# A helical minibinder against a lipoprotein

The starting design was a 68-residue minibinder that laid its first helix across the strands of its target, a lipoprotein, while its second helix met the neighbouring loops.

Target sequence: MKKVLLTIPILIILLSGCSNNDIYGSWEVVDNKNGECPVYYKFETVVKKENKEEIVQNLVEMQTTKNKDDLYKGSFVKNSNVYHIDYGNSFTSDQTLKVADGTLNVYFLTAEKLCTYKKK

Starting design: SDDEDLTDEEIIFLVETLRIDFGPRRAKRLLGMSPGASLTAARVRRAFESSPRARRFLKELLRRVRRR

Predicted complex (target, then binder):
Amino acid sequence: MKKVLLTIPILIILLSGCSNNDIYGSWEVVDNKNGECPVYYKFETVVKKENKEEIVQNLVEMQTTKNKDDLYKGSFVKNSNVYHIDYGNSFTSDQTLKVADGTLNVYFLTAEKLCTYKKK
Amino acid sequence: SDDEDLTDEEIIFLVETLRIDFGPRRAKRLLGMSPGASLTAARVRRAFESSPRARRFLKELLRRVRRR
């Protein structure tokens, strides 16, 4: 007598899952809400070799306005569902990031505001 | 701290925090600044000194941001 194997549900879930980790790339604001939302984000991971070591860096660029002189560059870490961004000199931002239907939604935890971006 | 002033270093930190988290237009609106004014340390200090609402907002913002 042989048992029936029930393996399908786990594999289907993994194949059909949407992922919040698809934040990488360049993003342009859909509606800057009269200057309340940054106009641009770029998230990337870079691997560098220095002194025979591989260094993985999680990098972000952000522009607060369309003036390219208002560009911020920083790094990020994810802790639970919160992205902690550090632009240096203790200038930080805590955000949740969610990608759905080609749209990046950025919720600023301190300002309590939602900003929405499309892929560039 | 108490009811006393913010240091120049704290004001400069708050200007950049406002740009990063709020954006310059919303920051100016919350501080009672003209939309055409530049968001500068001097103007933020002036708002802190002349507006009880701005004073409370800036002190609370400093407290929250330094904890993260």

On helix 1, Phe13, Glu16 and Ile20 gathered around the target's Phe91, and Asp21 and Phe22 made backbone hydrogen bonds to its Lys113. Helix 2 faced the target's Asn34–Glu36 loop, and the binder's terminal Arg68 lay along a strand. All structures and binding outcomes here were computed, and none was measured.

## Helix 2 and the target's loops

The first change, R29V, removed an arginine that formed a salt bridge with the target's Glu36. Predicted binding was about the same, and Arg29 stayed. Valine made no lasting contact, which suggested that the bridge contributed little.

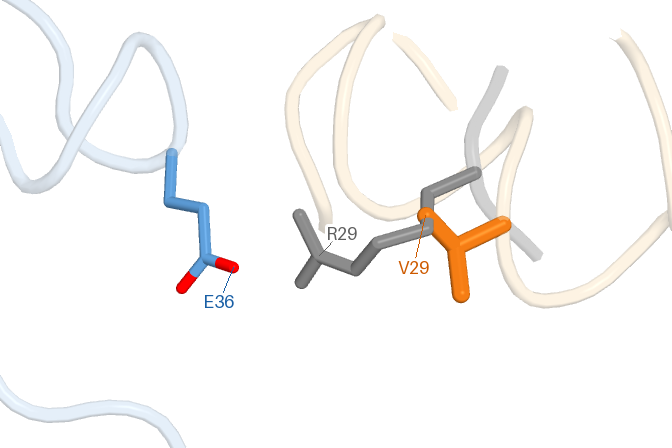
R29V beside the target's Glu36, with the old side chain gray, the new one orange and target residues blue. Only one of the repeated predictions is pictured each time, with dashes for its possible hydrogen bonds; the discussion ignores those that don't recur across predictions.

R25Y/R64N replaced Arg25, which hydrogen-bonded to the target's Asn34 and lay against Gly35, and Arg64 on helix 4, which grazed its Thr110 and Glu112. This design was predicted to bind more weakly. It had no reliable placement, and neither change could be blamed alone.

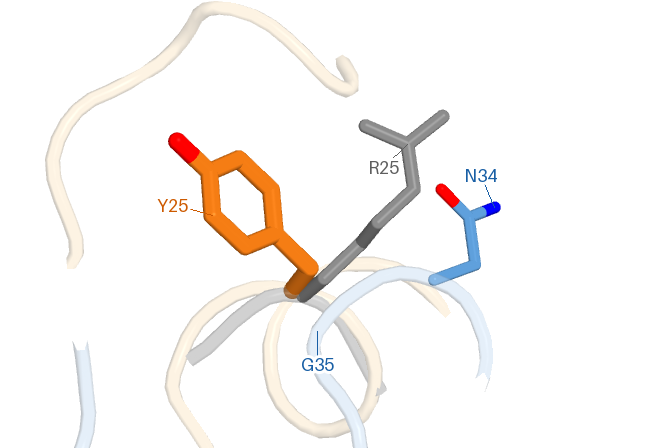
R25Y laid onto the earlier design's pose, with the target's Asn34 and Gly35.

## Helix 1 at Tyr72 of the target, and helix 4

E16D shortened the glutamate that hydrogen-bonded to the target's Tyr72 and rested on Phe91. Predicted binding weakened, and the pose became uncertain. Since the charge was preserved, lost reach was the likelier cause.

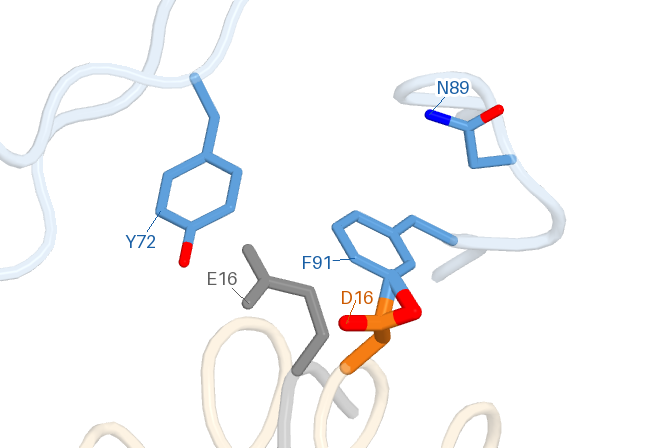
E16D with the target's Tyr72, Asn89 and Phe91.

E16P put proline in place of the same glutamate. The design was predicted to bind about as tightly as the start and was not carried forward. Proline lost the hydrogen bond but still touched the target's Phe91; the binder's Phe13 left that ring, while its Asp21 gained contact with target Phe108. Packing at position 16 may therefore have mattered more than the hydrogen bond.

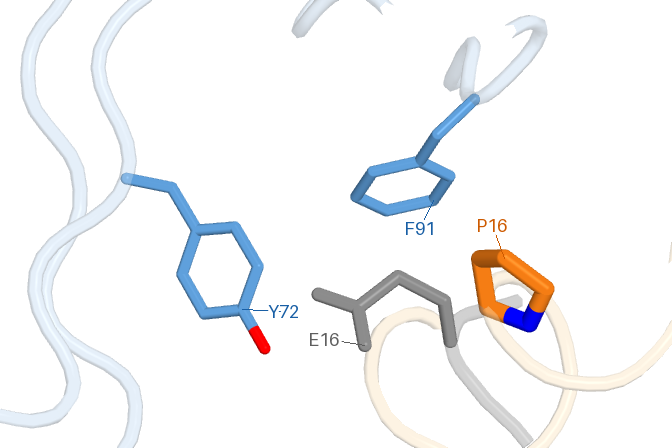
E16P with the target's Tyr72 and Phe91.

On helix 4, L61S replaced a leucine that only brushed the target's Thr110. The serine version was predicted to bind more weakly and could not be placed with confidence. So marginal a contact hardly explained this; perhaps leucine supported the binder's own fold.

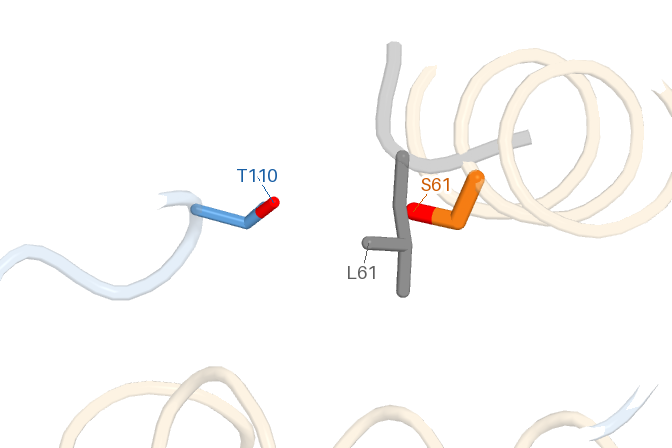
L61S near the target's Thr110.

E16N returned to the glutamate against the target's Tyr72 and Phe91. Weaker binding was predicted, with no dependable pose. Like aspartate, asparagine is short and polar, and may have lacked the packing surface that glutamate and proline offered.

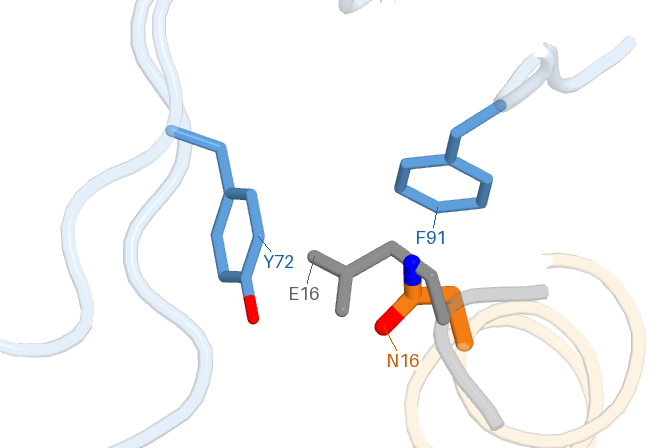
E16N with the target's Tyr72 and Phe91.

## Helix 2 between the target's Glu36 and Lys113

R26H changed an arginine that lay against the target's Glu36, hydrogen-bonded to the backbone of Ala111 and sat near the positive Lys113. It was predicted to bind more tightly and became the best design so far. Histidine kept only the Glu36 contact, so relief of charge repulsion probably outweighed the lost hydrogen bond.

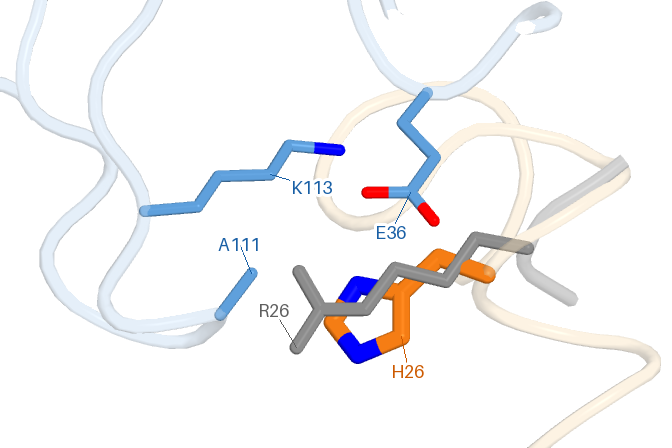
R26H with the target's Glu36, Ala111 and Lys113.

Built on that design, H26A/A42E trimmed the histidine touching the target's Glu36 and altered a helix 3 alanine with no steady target contact. The pair was predicted to bind more weakly, so His26 stayed. Ala26 still reached Glu36 and Glu42 engaged nothing on the target, leaving the loss unexplained by the contacts.

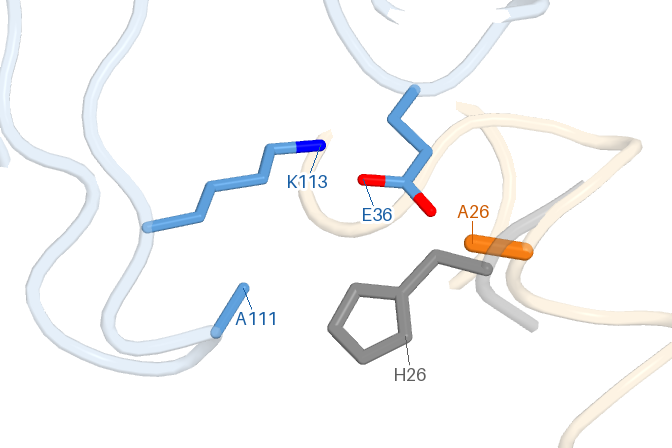
H26A with the target's Glu36, Ala111 and Lys113.

## The target's strands

I20L/R29N altered Ile20, nestled among the target's Met62, Tyr72, Tyr87 and Phe91, along with the arginine paired with its Glu36. Predicted binding was far weaker, and no trustworthy pose emerged. Because valine had been tolerated at 29, leucine's different branching was the stronger suspect, though the changes were not separated.

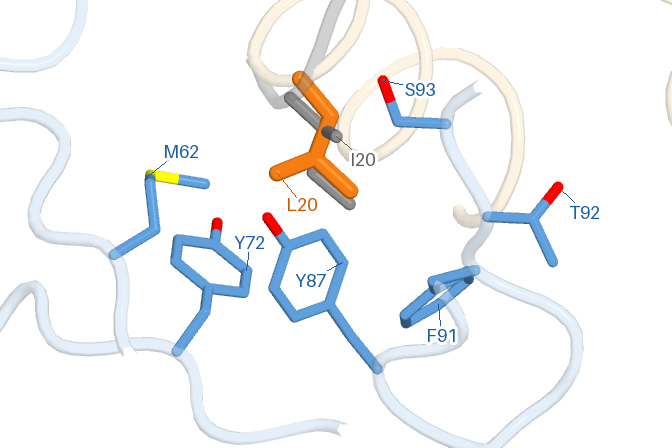
I20L laid onto the earlier design's pose, among the target's Met62, Tyr72, Tyr87, Phe91, Thr92 and Ser93.

R68Q replaced the terminal arginine, which hydrogen-bonded to the target's Thr92 and Thr110 and stretched over Ser93 and Asp94. This design was predicted to bind far more weakly, with its position unresolved. Glutamine, shorter and neutral, probably could not reproduce the guanidinium group's network.

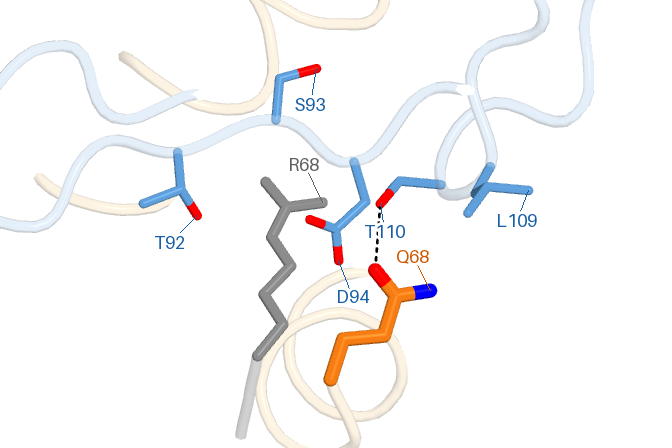
R68Q with the target's Thr92, Ser93, Asp94, Leu109 and Thr110.

## The edges of the interface

R25E reversed the charge of the arginine that rested on the target's Asn34 and Gly35 and bonded to the Asn34 backbone. The result was predicted to bind far more tightly, and Glu25 joined His26 in the best design so far. Glutamate touched only Gly35, the binder's Arg29 took over the backbone bond, and its Phe13 lost contact with target Ser90. An acid may have eased repulsion within the arginine-rich helix or with the target's nearby Lys33.

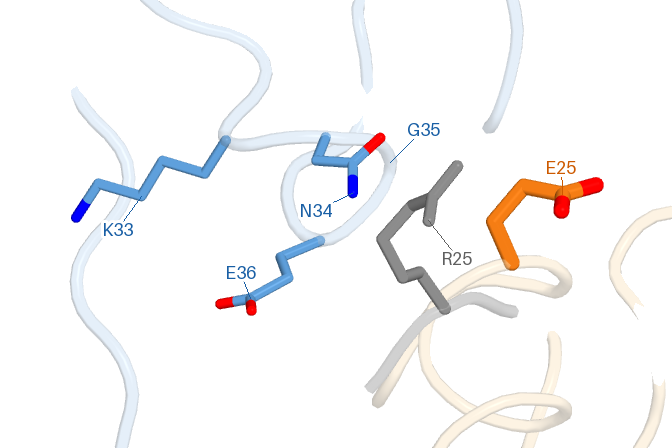
R25E with the target's Lys33, Asn34, Gly35 and Glu36.

F13Q/F48Y changed Phe13, which leaned on the target's Phe91, and Phe48 on helix 3, which had no steady target contact. Tighter binding was predicted, and both changes were carried forward. Gln13 only skimmed the target's Ser90 and Phe91, while the binder's Ile12 now settled against Phe91. That repacking may have helped, but so might an effect of Tyr48 on the fold.

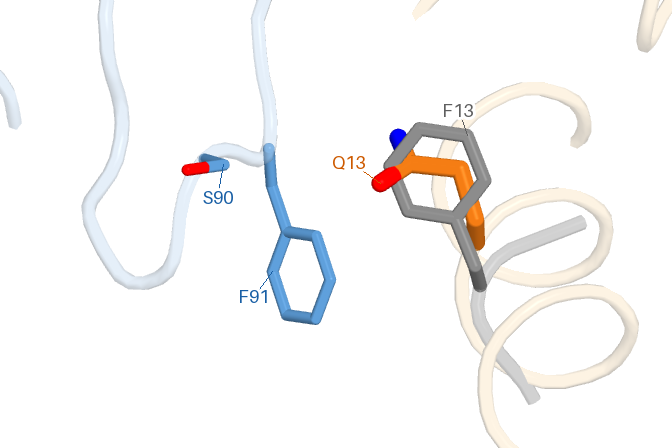
F13Q with the target's Ser90 and Phe91.

## The C-terminal half of helix 1

F22M replaced the phenylalanine that covered the target's Ala111 and made a backbone hydrogen bond to Lys113. The design was predicted to bind far more weakly. Methionine kept both contacts, and the binder's Arg29 added one with target Asn34, so the contacts gave no explanation. The rigid ring may simply have fitted better.

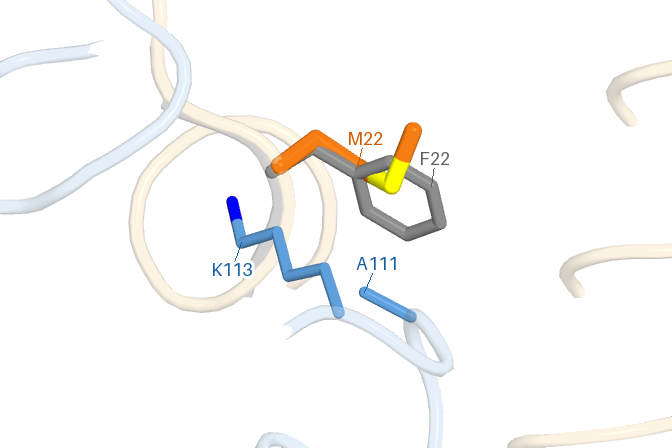
F22M with the target's Ala111 and Lys113.

E16Y put a large ring where glutamate met the target's Tyr72 and Phe91. Binding was predicted to weaken. Tyrosine touched Phe91 without bonding to Tyr72, while the binder's Ile20 lost Phe91 and its Arg68 lost a hydrogen bond to target Thr92. The added bulk plausibly disturbed how the binder sat.

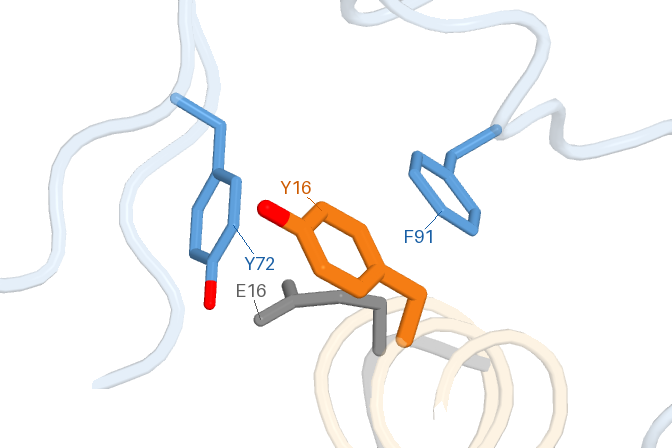
E16Y with the target's Tyr72 and Phe91.

F22S swapped the ring over the target's Ala111 for a small polar group. Far weaker binding was predicted, without a convincing pose. Together with the methionine result, this pointed to a need for aromatic shape and size.

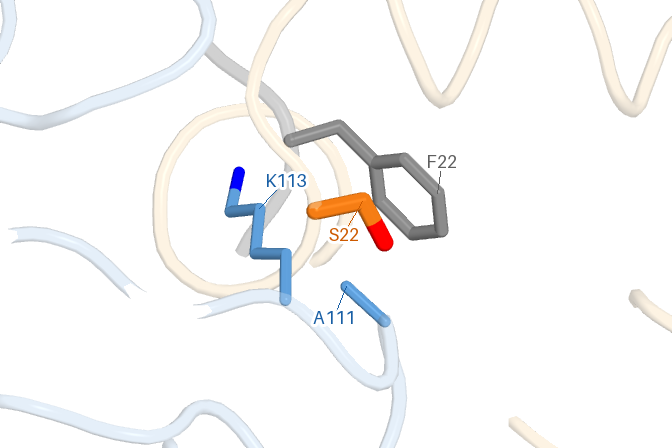
F22S with the target's Ala111 and Lys113.

Q13F/D21L restored phenylalanine where Gln13 skimmed the target's Ser90 and Phe91, and replaced the aspartate bonded to its Ser93 and, by a backbone bond, Lys113. The pair was predicted to bind far more weakly and had no secure placement. Earlier designs had docked with Phe13, so suspicion fell mainly on leucine, whose side chain cannot hydrogen-bond, although it was never tested alone.

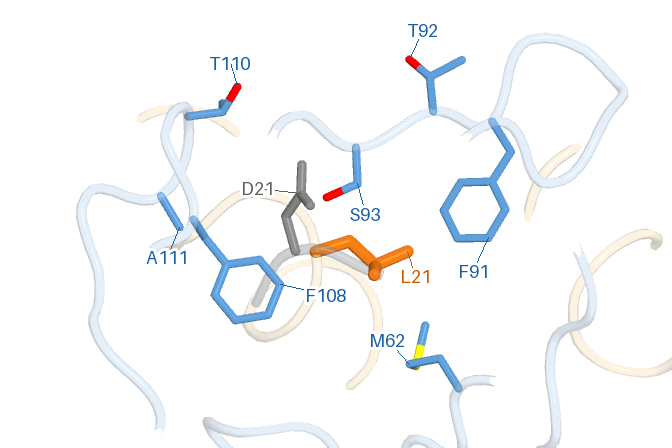
D21L with the target's Met62, Phe91, Thr92, Ser93, Phe108, Thr110 and Ala111.

I20V took one carbon from the isoleucine seated among the target's Met62, Tyr72, Tyr87 and Phe91. Predicted binding fell sharply. Valine kept the other neighbours, but neither it nor the binder's Ile12 reached Phe91, suggesting that this hydrophobic site had to be filled completely.

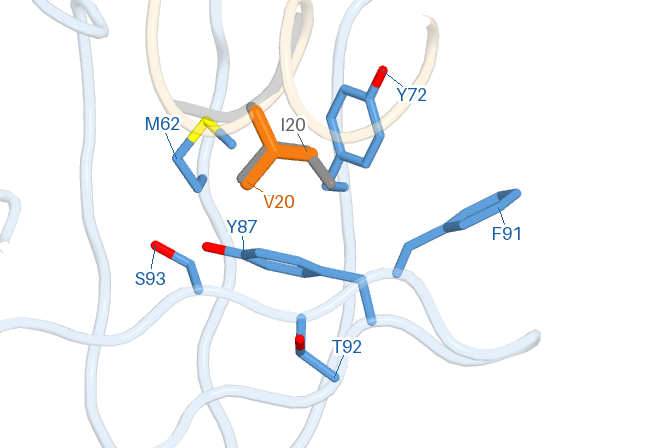
I20V with the target's Met62, Tyr72, Tyr87, Phe91, Thr92 and Ser93.

R19F replaced an arginine in only glancing contact with the target's Thr64 and Tyr72. This design was predicted to bind far more weakly, and its pose was uncertain. Those light contacts did not account for the loss, though a rigid ring may have fitted poorly where a flexible, charged chain had been.

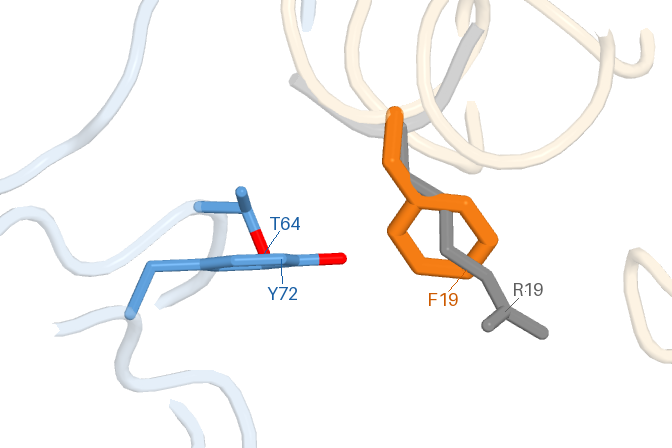
R19F laid onto the earlier design's pose, with the target's Thr64 and Tyr72.

## The whole interface

The best design overall carried F13Q/R25E/R26H/F48Y. It was predicted to bind far more tightly than the start, with a confidently modelled interface.

Final design: SDDEDLTDEEIIQLVETLRIDFGPEHAKRLLGMSPGASLTAARVRRAYESSPRARRFLKELLRRVRRR

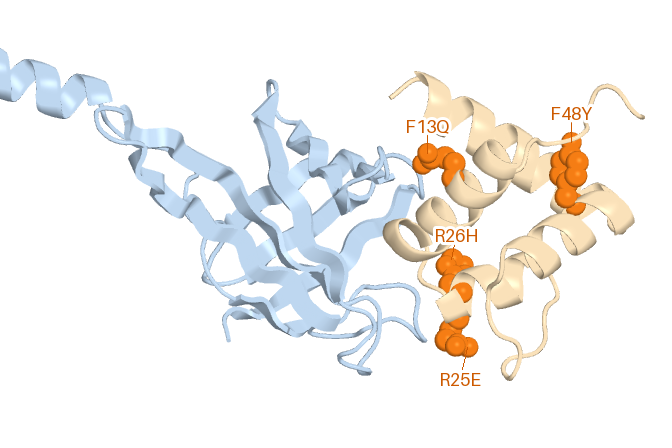
The final complex, with the target pale blue, the binder pale orange and side chains that differ from the start as orange spheres.

The predictions favored a binder anchored by isoleucine at 20 in the target's Met62–Tyr72–Tyr87–Phe91 cluster, phenylalanine at 22 over its Ala111, and arginine at 68 bonded to its Thr92 and Thr110. Aspartate at 21, bonded to target Ser93, probably belonged with them. Position 16 accepted glutamate or proline, but not short polar residues or tyrosine. On helix 2, the predictions favored less positive charge, with glutamate at 25 and histidine at 26, while the salt bridge from 29 appeared dispensable in the starting design. They argued against even conservative swaps at the anchors, and against assuming that lightly touching binder residues such as Arg19 and Leu61 were free to change.